Editing an antibody Fv against a RidA family protein

The target, a RidA family protein from Burkholderiaceae: MNAFPIVRTAGNARMSKMVRAGNLLFLAGQTSSGAPDAGTIEEQATVALARIDALLQQAGSSKQRLLSVTIYLKDIALFDRMNAVWQNWVDPEHLPARCTVQATLGLPELLVEFSVTAAV

The starting antibody Fv: VH: QVQLVQSGAEVKKPGASVKVSCKASGYTSTDNQMHWVRQAPGQGLEWMGYIFPDTGNTKYHQNFKDRVTMTRDTSISTAYMELSRLRSDDTAVYYCARATERLPGLGFFEYWGQGTTVTVSS VL: DIVMSQSPSSLSASVGDRVTITCKSSQSSSQSSLIKFFLAWYQQKPGKSPKLLIYWAHRRESGVPDRFSGSGSGTDFTLTISSLQPEDFATYYCQQSYNGVTFGQGTKLEIK

Computed backbone of the complex, before any changes:
């Protein structure tokens, strides 16, 4: 059994920004953290998805190569509004496996967080 | 302090190629995109594309896709933009630019090189 | 590409004047509320590279004087200089990065 290569892109003292294991790519959770006054779910989801695009492109991947996406919502009532942003962003011919759950997020102002895996 | 220093001016004939360099200093991370933007005399700014210095992965604007190649040498912190099959309307100042470290991946250019004048004339 | 239309193309003003430069995005109305998070303004003096002034439509970059302000939402954005100084005579560009990167055609601000 051959060990496949693991490449870690630096994040902070606690985590990598993304990890590549062979042909698989794992992103750190993406939010709108640091964005000024992104107050609505539409604003926050747009910023987070733009950050996902940038990380995928950095790794030589794309949103057409998404595998699994877990979406954490502060309030599940935001589901339809988040989905409107998602459907505008995702490639309808390359939909990932997806689940959406309610959760308390790491900062009180955050409404959404995306956990993403992709193929390289 | 962050600095982007570009190679010197170039004079080229139509059909030739030009390769502009951009050396970065003062950064603590290689994960930010390096963008290339040009400005024809008396005209506005035109985005050409970007490269990620750490992976070498690129994205080009459709107008340049067939003629531009962006590369880098991480050992000397230098990015390159090569434009082939030059035409007289490629006469412009070519800039390298990087997004802010506070807002990576959002395309706001806090740091710009000094520009490289490329003149294409027969 | 998203087209960014600036107005006016040029403007003459005196030191101490208040000036307003506008920028309009061609982005469709269904997504136009999001452009503000990808909207920037730059200043460029002759022979110099552009300098970032404003990002996210209204946030000033570090070191930018508070006489510069950005505003707007939807497709319409404004850069305001509240009291012109001699060093403010330059060309100004708006920029979007929502879908690709495009710049406005520029507004040249000249001394009257």
């Amino acid at each position: 059994m051959n060990a496949f290569p693991i490449v870690r892109t630096a994040g902070n003292a606690r985590m990598s920004k993304m990890v590549r294991a062979g042909n698989l790519l794992f992103l750190a959770g993406q939010t709108s953290s640091g964005a000024p006054d992104a107050g609505t779910i539409e604003e926050q989801a747009t910023v987070a998805l733009a950050r996902i695009d940038a990380l995928l492109q950095q790794a030589g991947s794309s949103k057409q190569r998404l595998l699994s996406v877990t979406i954490y919502l502060k309030d599940i009532a935001l589901f339809d509004r988040m989905n409107a942003v998602w459907q505008n962003w995702v490639d309808p011919e390359h939909l990932p496996a997806r689940c959406t759950v309610q959760a308390t997020l790491g900062l009180p102002e955050l409404l959404v967080e995306f956990s993403v895996t992709a193929a390289v | 302090q962050v600095q982007l220093v570009q190679s010197g001016a170039e004079v080229k004939k139509p059909g030739a190629s030009v390769k502009v360099s951009c050396k970065a200093s003062g950064y603590t991370s290689t994960d930010n995109q390096m963008h290339w933007v040009r400005q024809a005399p008396g005209q506005g700014l035109e985005w050409m594309g970007y490269i990620f210095p750490d992976t070498g992965n690129t994205k080009y604007h459709q107008n340049f896709k067939d003629r531009v190649t962006m590369t880098r040498d991480t050992s000397i912190s230098t990015a390159y933009m090569e434009l082939s099959r030059l035409r007289s309307d490629d006469t412009a100042v070519y800039y390298c630019a990087r997004a802010t470290e506070r807002l990576p991946g959002l395309g706001f250019f806090e740091y710009w090189g000094q520009g490289t004048t490329v003149t294409v004339s027969s | 590409d998203i087209v960014m239309s600036q107005s006016p193309s040029s403007l003459s003003a005196s030191v101490g004047d208040r000036v307003t430069i506008t920028c309009k995005s061609s982005q469709s109305s269904s997504q136009s509320s999001l452009i503000k998070f990808f909207l920037a303004w730059y200043q460029q003096k002759p022979g110099k590279s552009p300098k970032l002034l404003i990002y996210w439509a209204h946030r000033r970059e570090s070191g930018v004087p508070d006489r510069f302000s950005g505003s707007g939402s939807g497709t319409d954005f404004t850069l305001t200089i509240s009291s012109l100084q001699p060093e403010d005579f330059a060309t100004y560009y708006c920029q979007q990065s929502y879908n690709g990167v495009t710049f406005g055609q520029g507004t040249k601000l000249e001394i009257k």

The site centers on a helical stretch of the target, from E43 to Q58. Binder residues are marked HC (heavy chain) or LC (light chain), and unmarked residues are the target's. Numbering is sequential along each chain, with no antibody scheme.

At one end of the site, LC F37 rests against E43. In the middle, LC F38 covers T46 and A50, and HC L106 also meets A50. At the other end, HC F52 lies across A54, Q57 and Q58, while HC D54, T55 and N57 hydrogen-bond to Q58. HC D31 forms a salt bridge with K17, on a strand. All structures and binding changes here are a computational model's predictions, not experimental observations.

What happens with HC D to H at position 31, LC W to Y at position 56 and LC R to M at position 59? Predicted affinity is lower, so the starting design remains the current lead. LC Y56 and M59 sit closer against P36 than their predecessors, but HC H31 loses the salt bridge to K17. The extra packing probably cannot repay the loss of a charge pair.

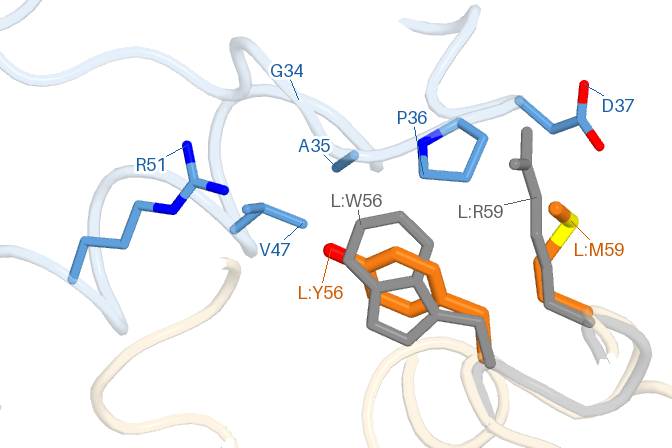
LC W to Y at position 56 and R to M at position 59 near A35, P36 and D37, with old side chains gray, new ones orange and target residues blue. The close-ups each come from a single predicted structure, whose polar contacts are dashed; the discussion ignores those that don't recur across predictions.

How does the design fare with HC F to S at position 52 and LC H to R at position 58? It scores far below the current lead, with no reliable binding pose. Serine is too small to cover A54, Q57 and Q58 as the ring does. Since LC H58 has no steady contact to lose, the missing ring is the likelier cause.

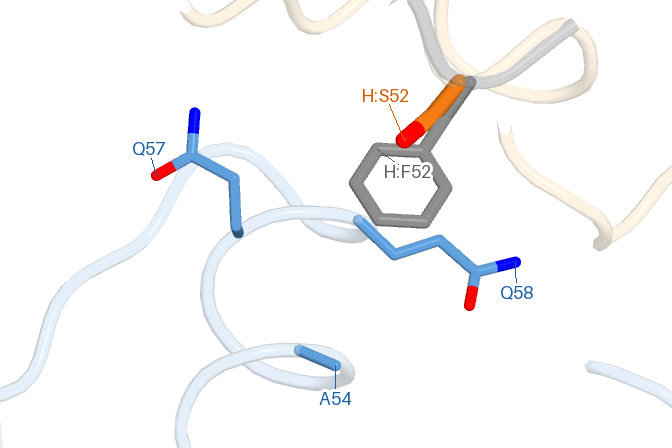
HC F to S at position 52, laid onto the earlier pose beside A54, Q57 and Q58.

What if the LC takes Q to R at position 31, L to F at position 34, F to Y at position 38 and R to K at position 59? Predicted affinity is higher, and this becomes the current lead. Where LC L34 only grazes T46, LC F34 settles against A84, V85 and N88. LC K59 turns a glancing contact into a salt bridge with E43 and a hydrogen bond to the D37 backbone. LC Y38 keeps T46 but leaves A50, and LC position 31 still only brushes N88. Elsewhere, LC Y98 gains a hydrogen bond to N88 and HC L103 meets V47. The aromatic patch and the charge pair plausibly both help, though neither is tested alone.

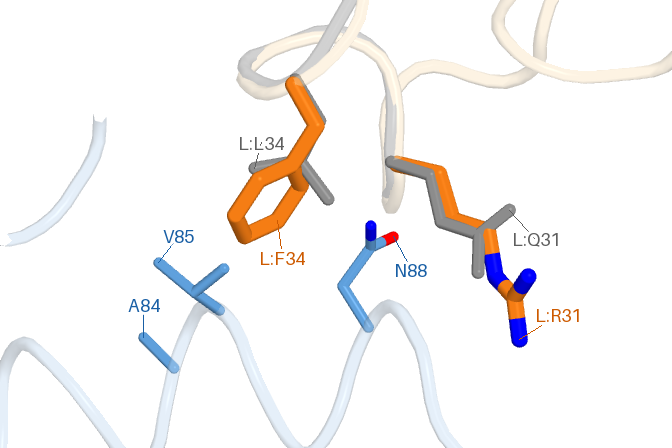
LC L to F at position 34 and Q to R at position 31 near A84, V85 and N88, with the old binder laid onto the new pose.

What follows from HC D to G at position 54, T to N at position 55 and R to P at position 102, plus LC F to L at position 37? Predicted affinity is far lower, and the variant cannot be placed with confidence. In the current lead, HC D54 and T55 hydrogen-bond to Q58, and the HC R102 backbone to R51. Glycine has no side chain to offer, and proline may distort the loop, but the blame cannot be assigned.

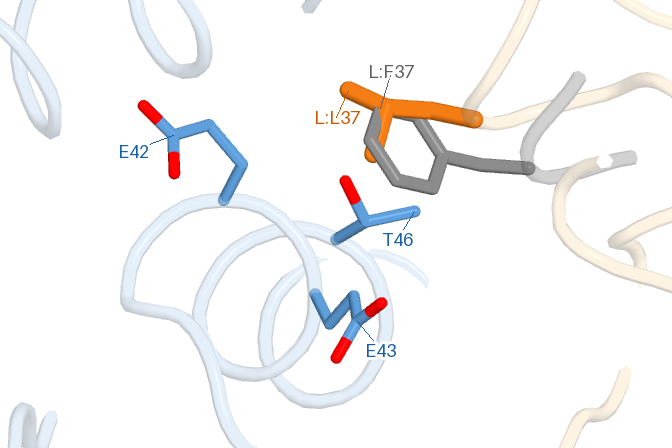
LC F to L at position 37 beside E42, E43 and T46.

What about LC F to L at position 37 with LC Y to L at position 98? This trial scores below the current lead. LC L37 still touches E42 and E43 but misses T46, and LC L98 gives up the hydrogen bond and packing with N88. Leucine lacks a ring's breadth and tyrosine's hydroxyl, which may explain the decline.

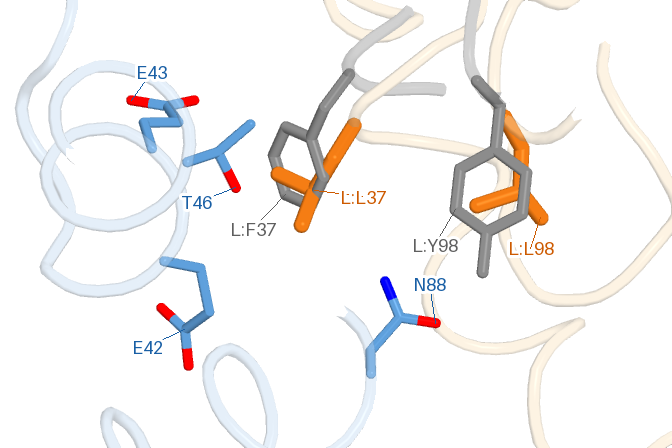
LC F to L at position 37 and Y to L at position 98, with E42, E43, T46 and N88.

Where do HC Y to F at position 50 and LC H to Y at position 58 leave the design? Predicted affinity is about unchanged, and the current lead stays. Removing the HC hydroxyl costs a hydrogen bond to Q57, while the new LC tyrosine makes one to E43. The effects may cancel, or both may be small.

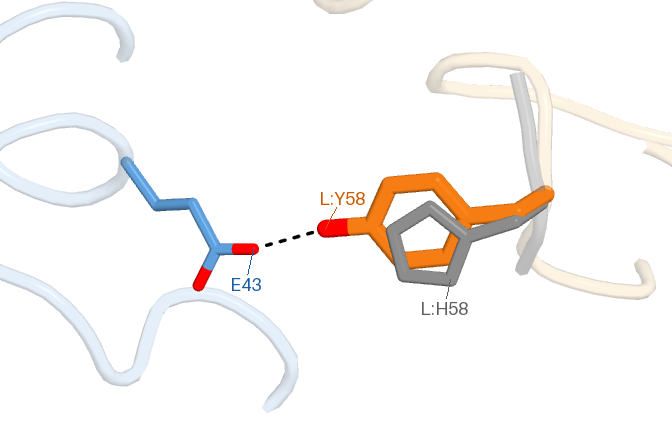
LC H to Y at position 58 beside E43.

What comes of HC P to R at position 104, LC I to L at position 35 and LC E to Q at position 61? The variant scores above the current lead and replaces it. HC P104 rests on R51, whereas the long arginine lies along A54 and hydrogen-bonds to Q58, despite approaching the positive K17. LC Y98 gains a bond to the N88 backbone, although HC L103 leaves V47. Neither edited LC residue makes steady contact, so the arginine is the likeliest contributor.

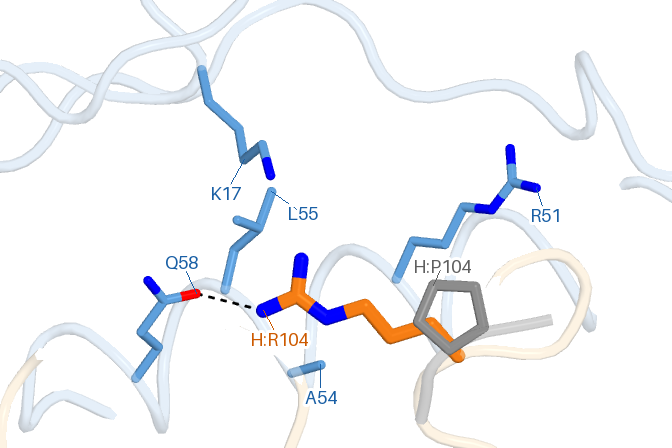
HC P to R at position 104 among K17, R51, A54 and Q58.

What is the effect of HC S to F at position 29 and R to Y at position 102, with LC H to K at position 58 and Q to E at position 61? Predicted affinity is far lower. HC R102 pairs with D37 in the current lead, but the tyrosine lies against K17, R51 and L55 instead. The pose shifts, breaking the HC D31 salt bridge and the HC D54 hydrogen bond. LC K58 makes its own salt bridge with D37, apparently too little to compensate.

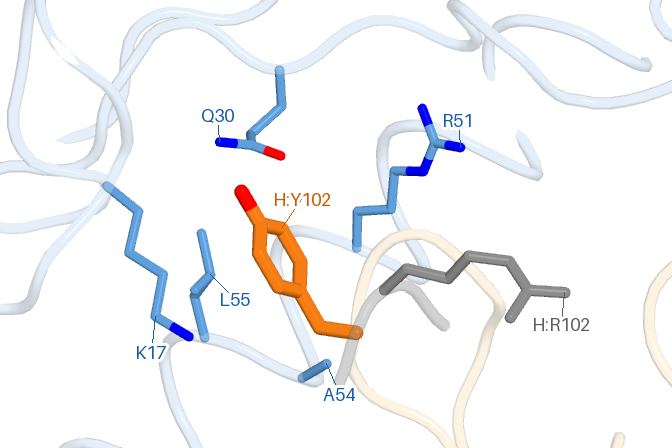
HC R to Y at position 102 near K17, R51 and L55, with the old binder laid onto the new pose.

How do HC Q to Y at position 33 and T to N at position 55 perform? They score far below the current lead. HC Q33 only skims Q57, while the tyrosine packs against A54. HC N55 bonds to the target backbone but lacks threonine's packing against Q58, and HC Y50 and N57 lose their hydrogen bonds. Disturbing this polar network may outweigh the new contact.

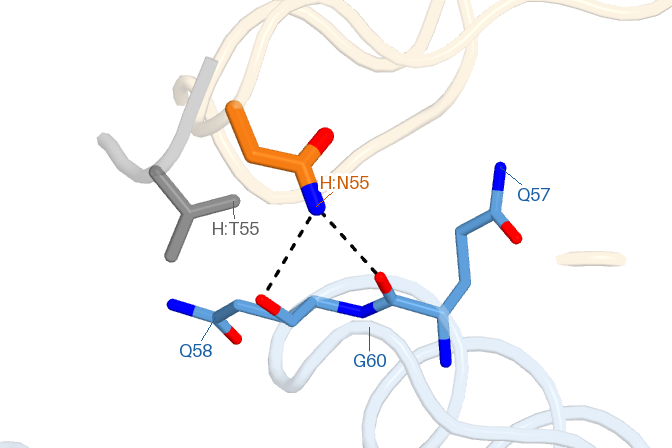
HC T to N at position 55 beside Q57, Q58 and G60.

What if HC Q to Y at position 33 comes with HC N to H at position 32? Predicted affinity is again far lower. HC Y33 bonds to the backbone of A54 and Q58, and HC H32 makes no steady contact. Meanwhile HC D31 loses its salt bridge, and HC F52 comes away from A54 and Q57, suggesting that the pair displaces useful neighbors.

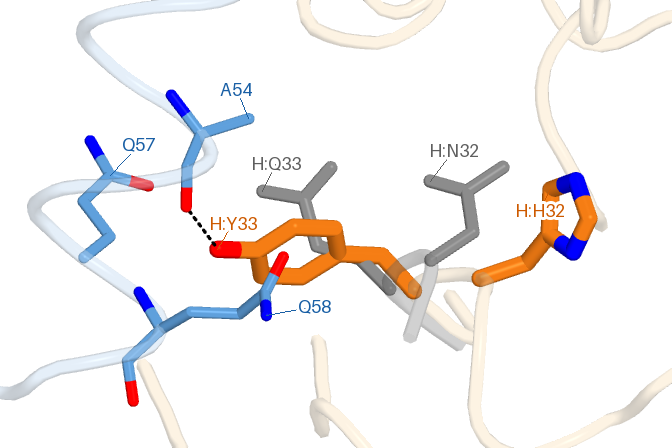
HC Q to Y at position 33 and N to H at position 32 near A54, Q57 and Q58.

And HC Q to Y at position 33 with LC S to D at position 29? This scores far below the current lead and yields no dependable pose. Neither original residue has much contact to lose, so the contacts do not explain the result.

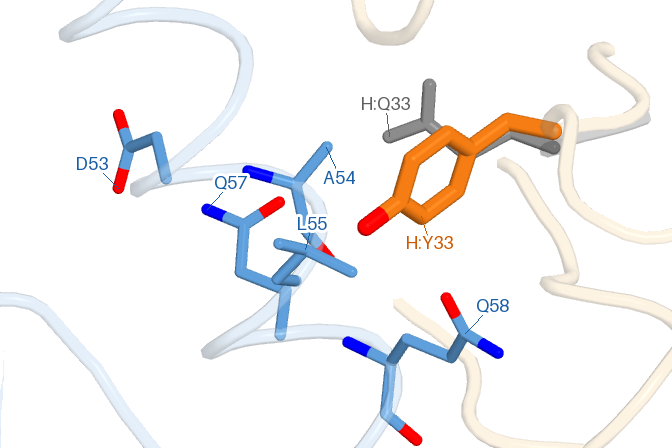
HC Q to Y at position 33, laid onto the earlier pose near A54, Q57 and Q58.

What results from HC Y to L at position 50, LC F to G at position 34 and LC Y to I at position 38? Predicted affinity is far lower. None of the replacements holds a steady contact, so these positions give up the Q57 hydrogen bond, the patch at A84, V85 and N88, and packing against T46. The smaller residues presumably cannot span the gap.

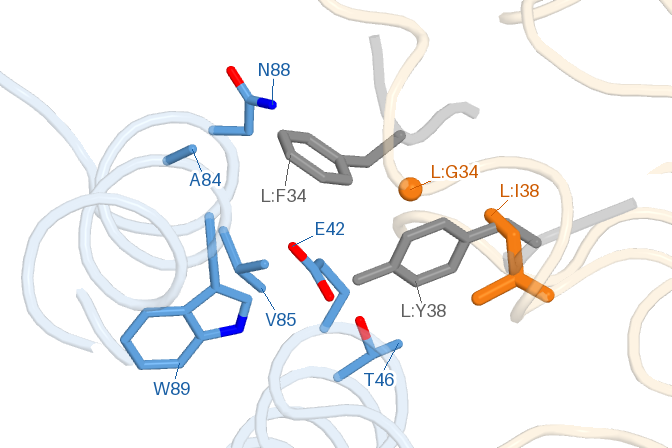
LC F to G at position 34 and Y to I at position 38, with T46, A84, V85 and N88.

What about HC R to A at position 102 and R to P at position 104, with LC F to L at position 37 and Y to L at position 98? The combination scores far below the current lead. HC A102 keeps the backbone bond to R51 but loses the D37 salt bridge, and HC P104 no longer reaches A54 or Q58. The leucines again thin the LC contacts. That pair has already lowered predicted affinity in an earlier lead, and removing the arginines probably adds to the cost.

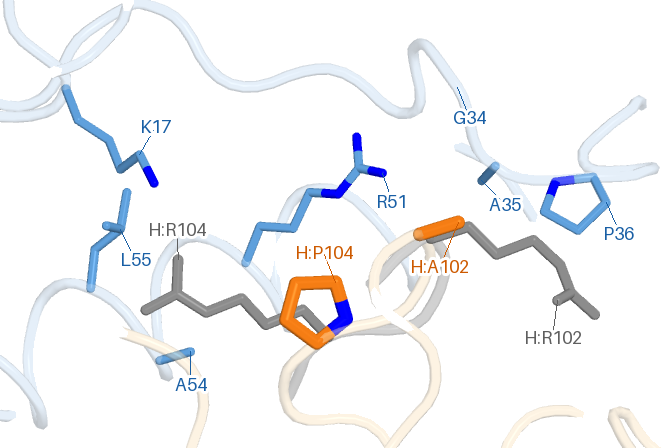
HC R to A at position 102 and R to P at position 104 near K17, A35, R51 and A54.

What if HC Q to Y at position 33 comes with HC A to E at position 99? Predicted affinity is higher, making this the current lead. HC Y33 packs against A54, this time with the surrounding contacts intact, and HC R102 adds packing against D37. HC E99, like the alanine before it, has no steady target contact. It might help the loops accommodate the tyrosine, but the contacts do not show how, and neither edit is tested alone.

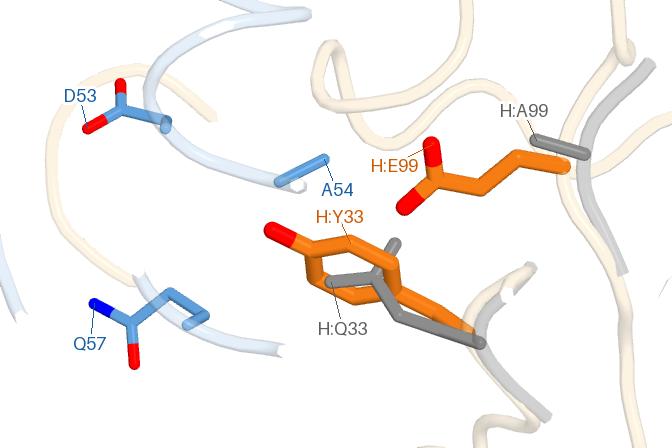
HC Q to Y at position 33 and A to E at position 99 near D53, A54 and Q57.

This design is the best overall, with predicted affinity far higher than at the start. It carries HC Y33, E99 and R104, and LC R31, F34, L35, Y38, K59 and Q61.

Its sequence: VH: QVQLVQSGAEVKKPGASVKVSCKASGYTSTDNYMHWVRQAPGQGLEWMGYIFPDTGNTKYHQNFKDRVTMTRDTSISTAYMELSRLRSDDTAVYYCARETERLRGLGFFEYWGQGTTVTVSS VL: DIVMSQSPSSLSASVGDRVTITCKSSQSSSRSSFLKFYLAWYQQKPGKSPKLLIYWAHKRQSGVPDRFSGSGSGTDFTLTISSLQPEDFATYYCQQSYNGVTFGQGTKLEIK

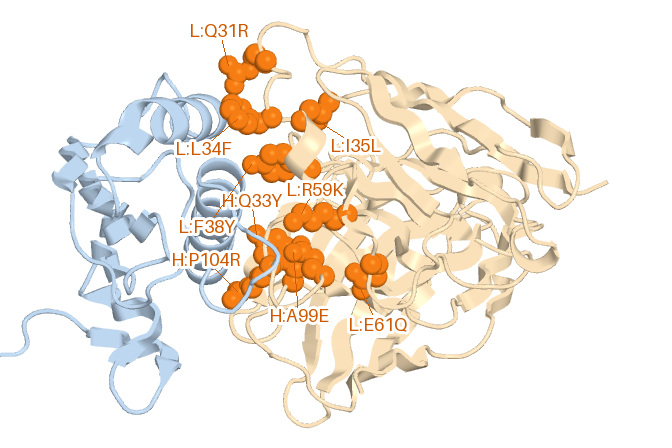
The final complex, with the target pale blue, the binder pale orange and side chains that differ from the start as orange spheres.

Against this target, the predictions favor aromatic side chains along the helices: HC F52 over A54, Q57 and Q58, LC F37 and Y38 around T46, LC W56 by E43 and V47, and LC F34 and Y98 around N88. They favor hydrogen bonds to Q58 from HC D54, T55, N57 and R104. They also favor complementary charges, with HC D31 facing K17, HC R102 facing D37 and LC K59 facing E43.

The predictions disfavor shrinking the contacting rings or gaining new contacts at the expense of the K17 salt bridge and the Q58 network. Tyrosine at HC position 33 depends on its partners, and among those tried it is favored only alongside HC E99.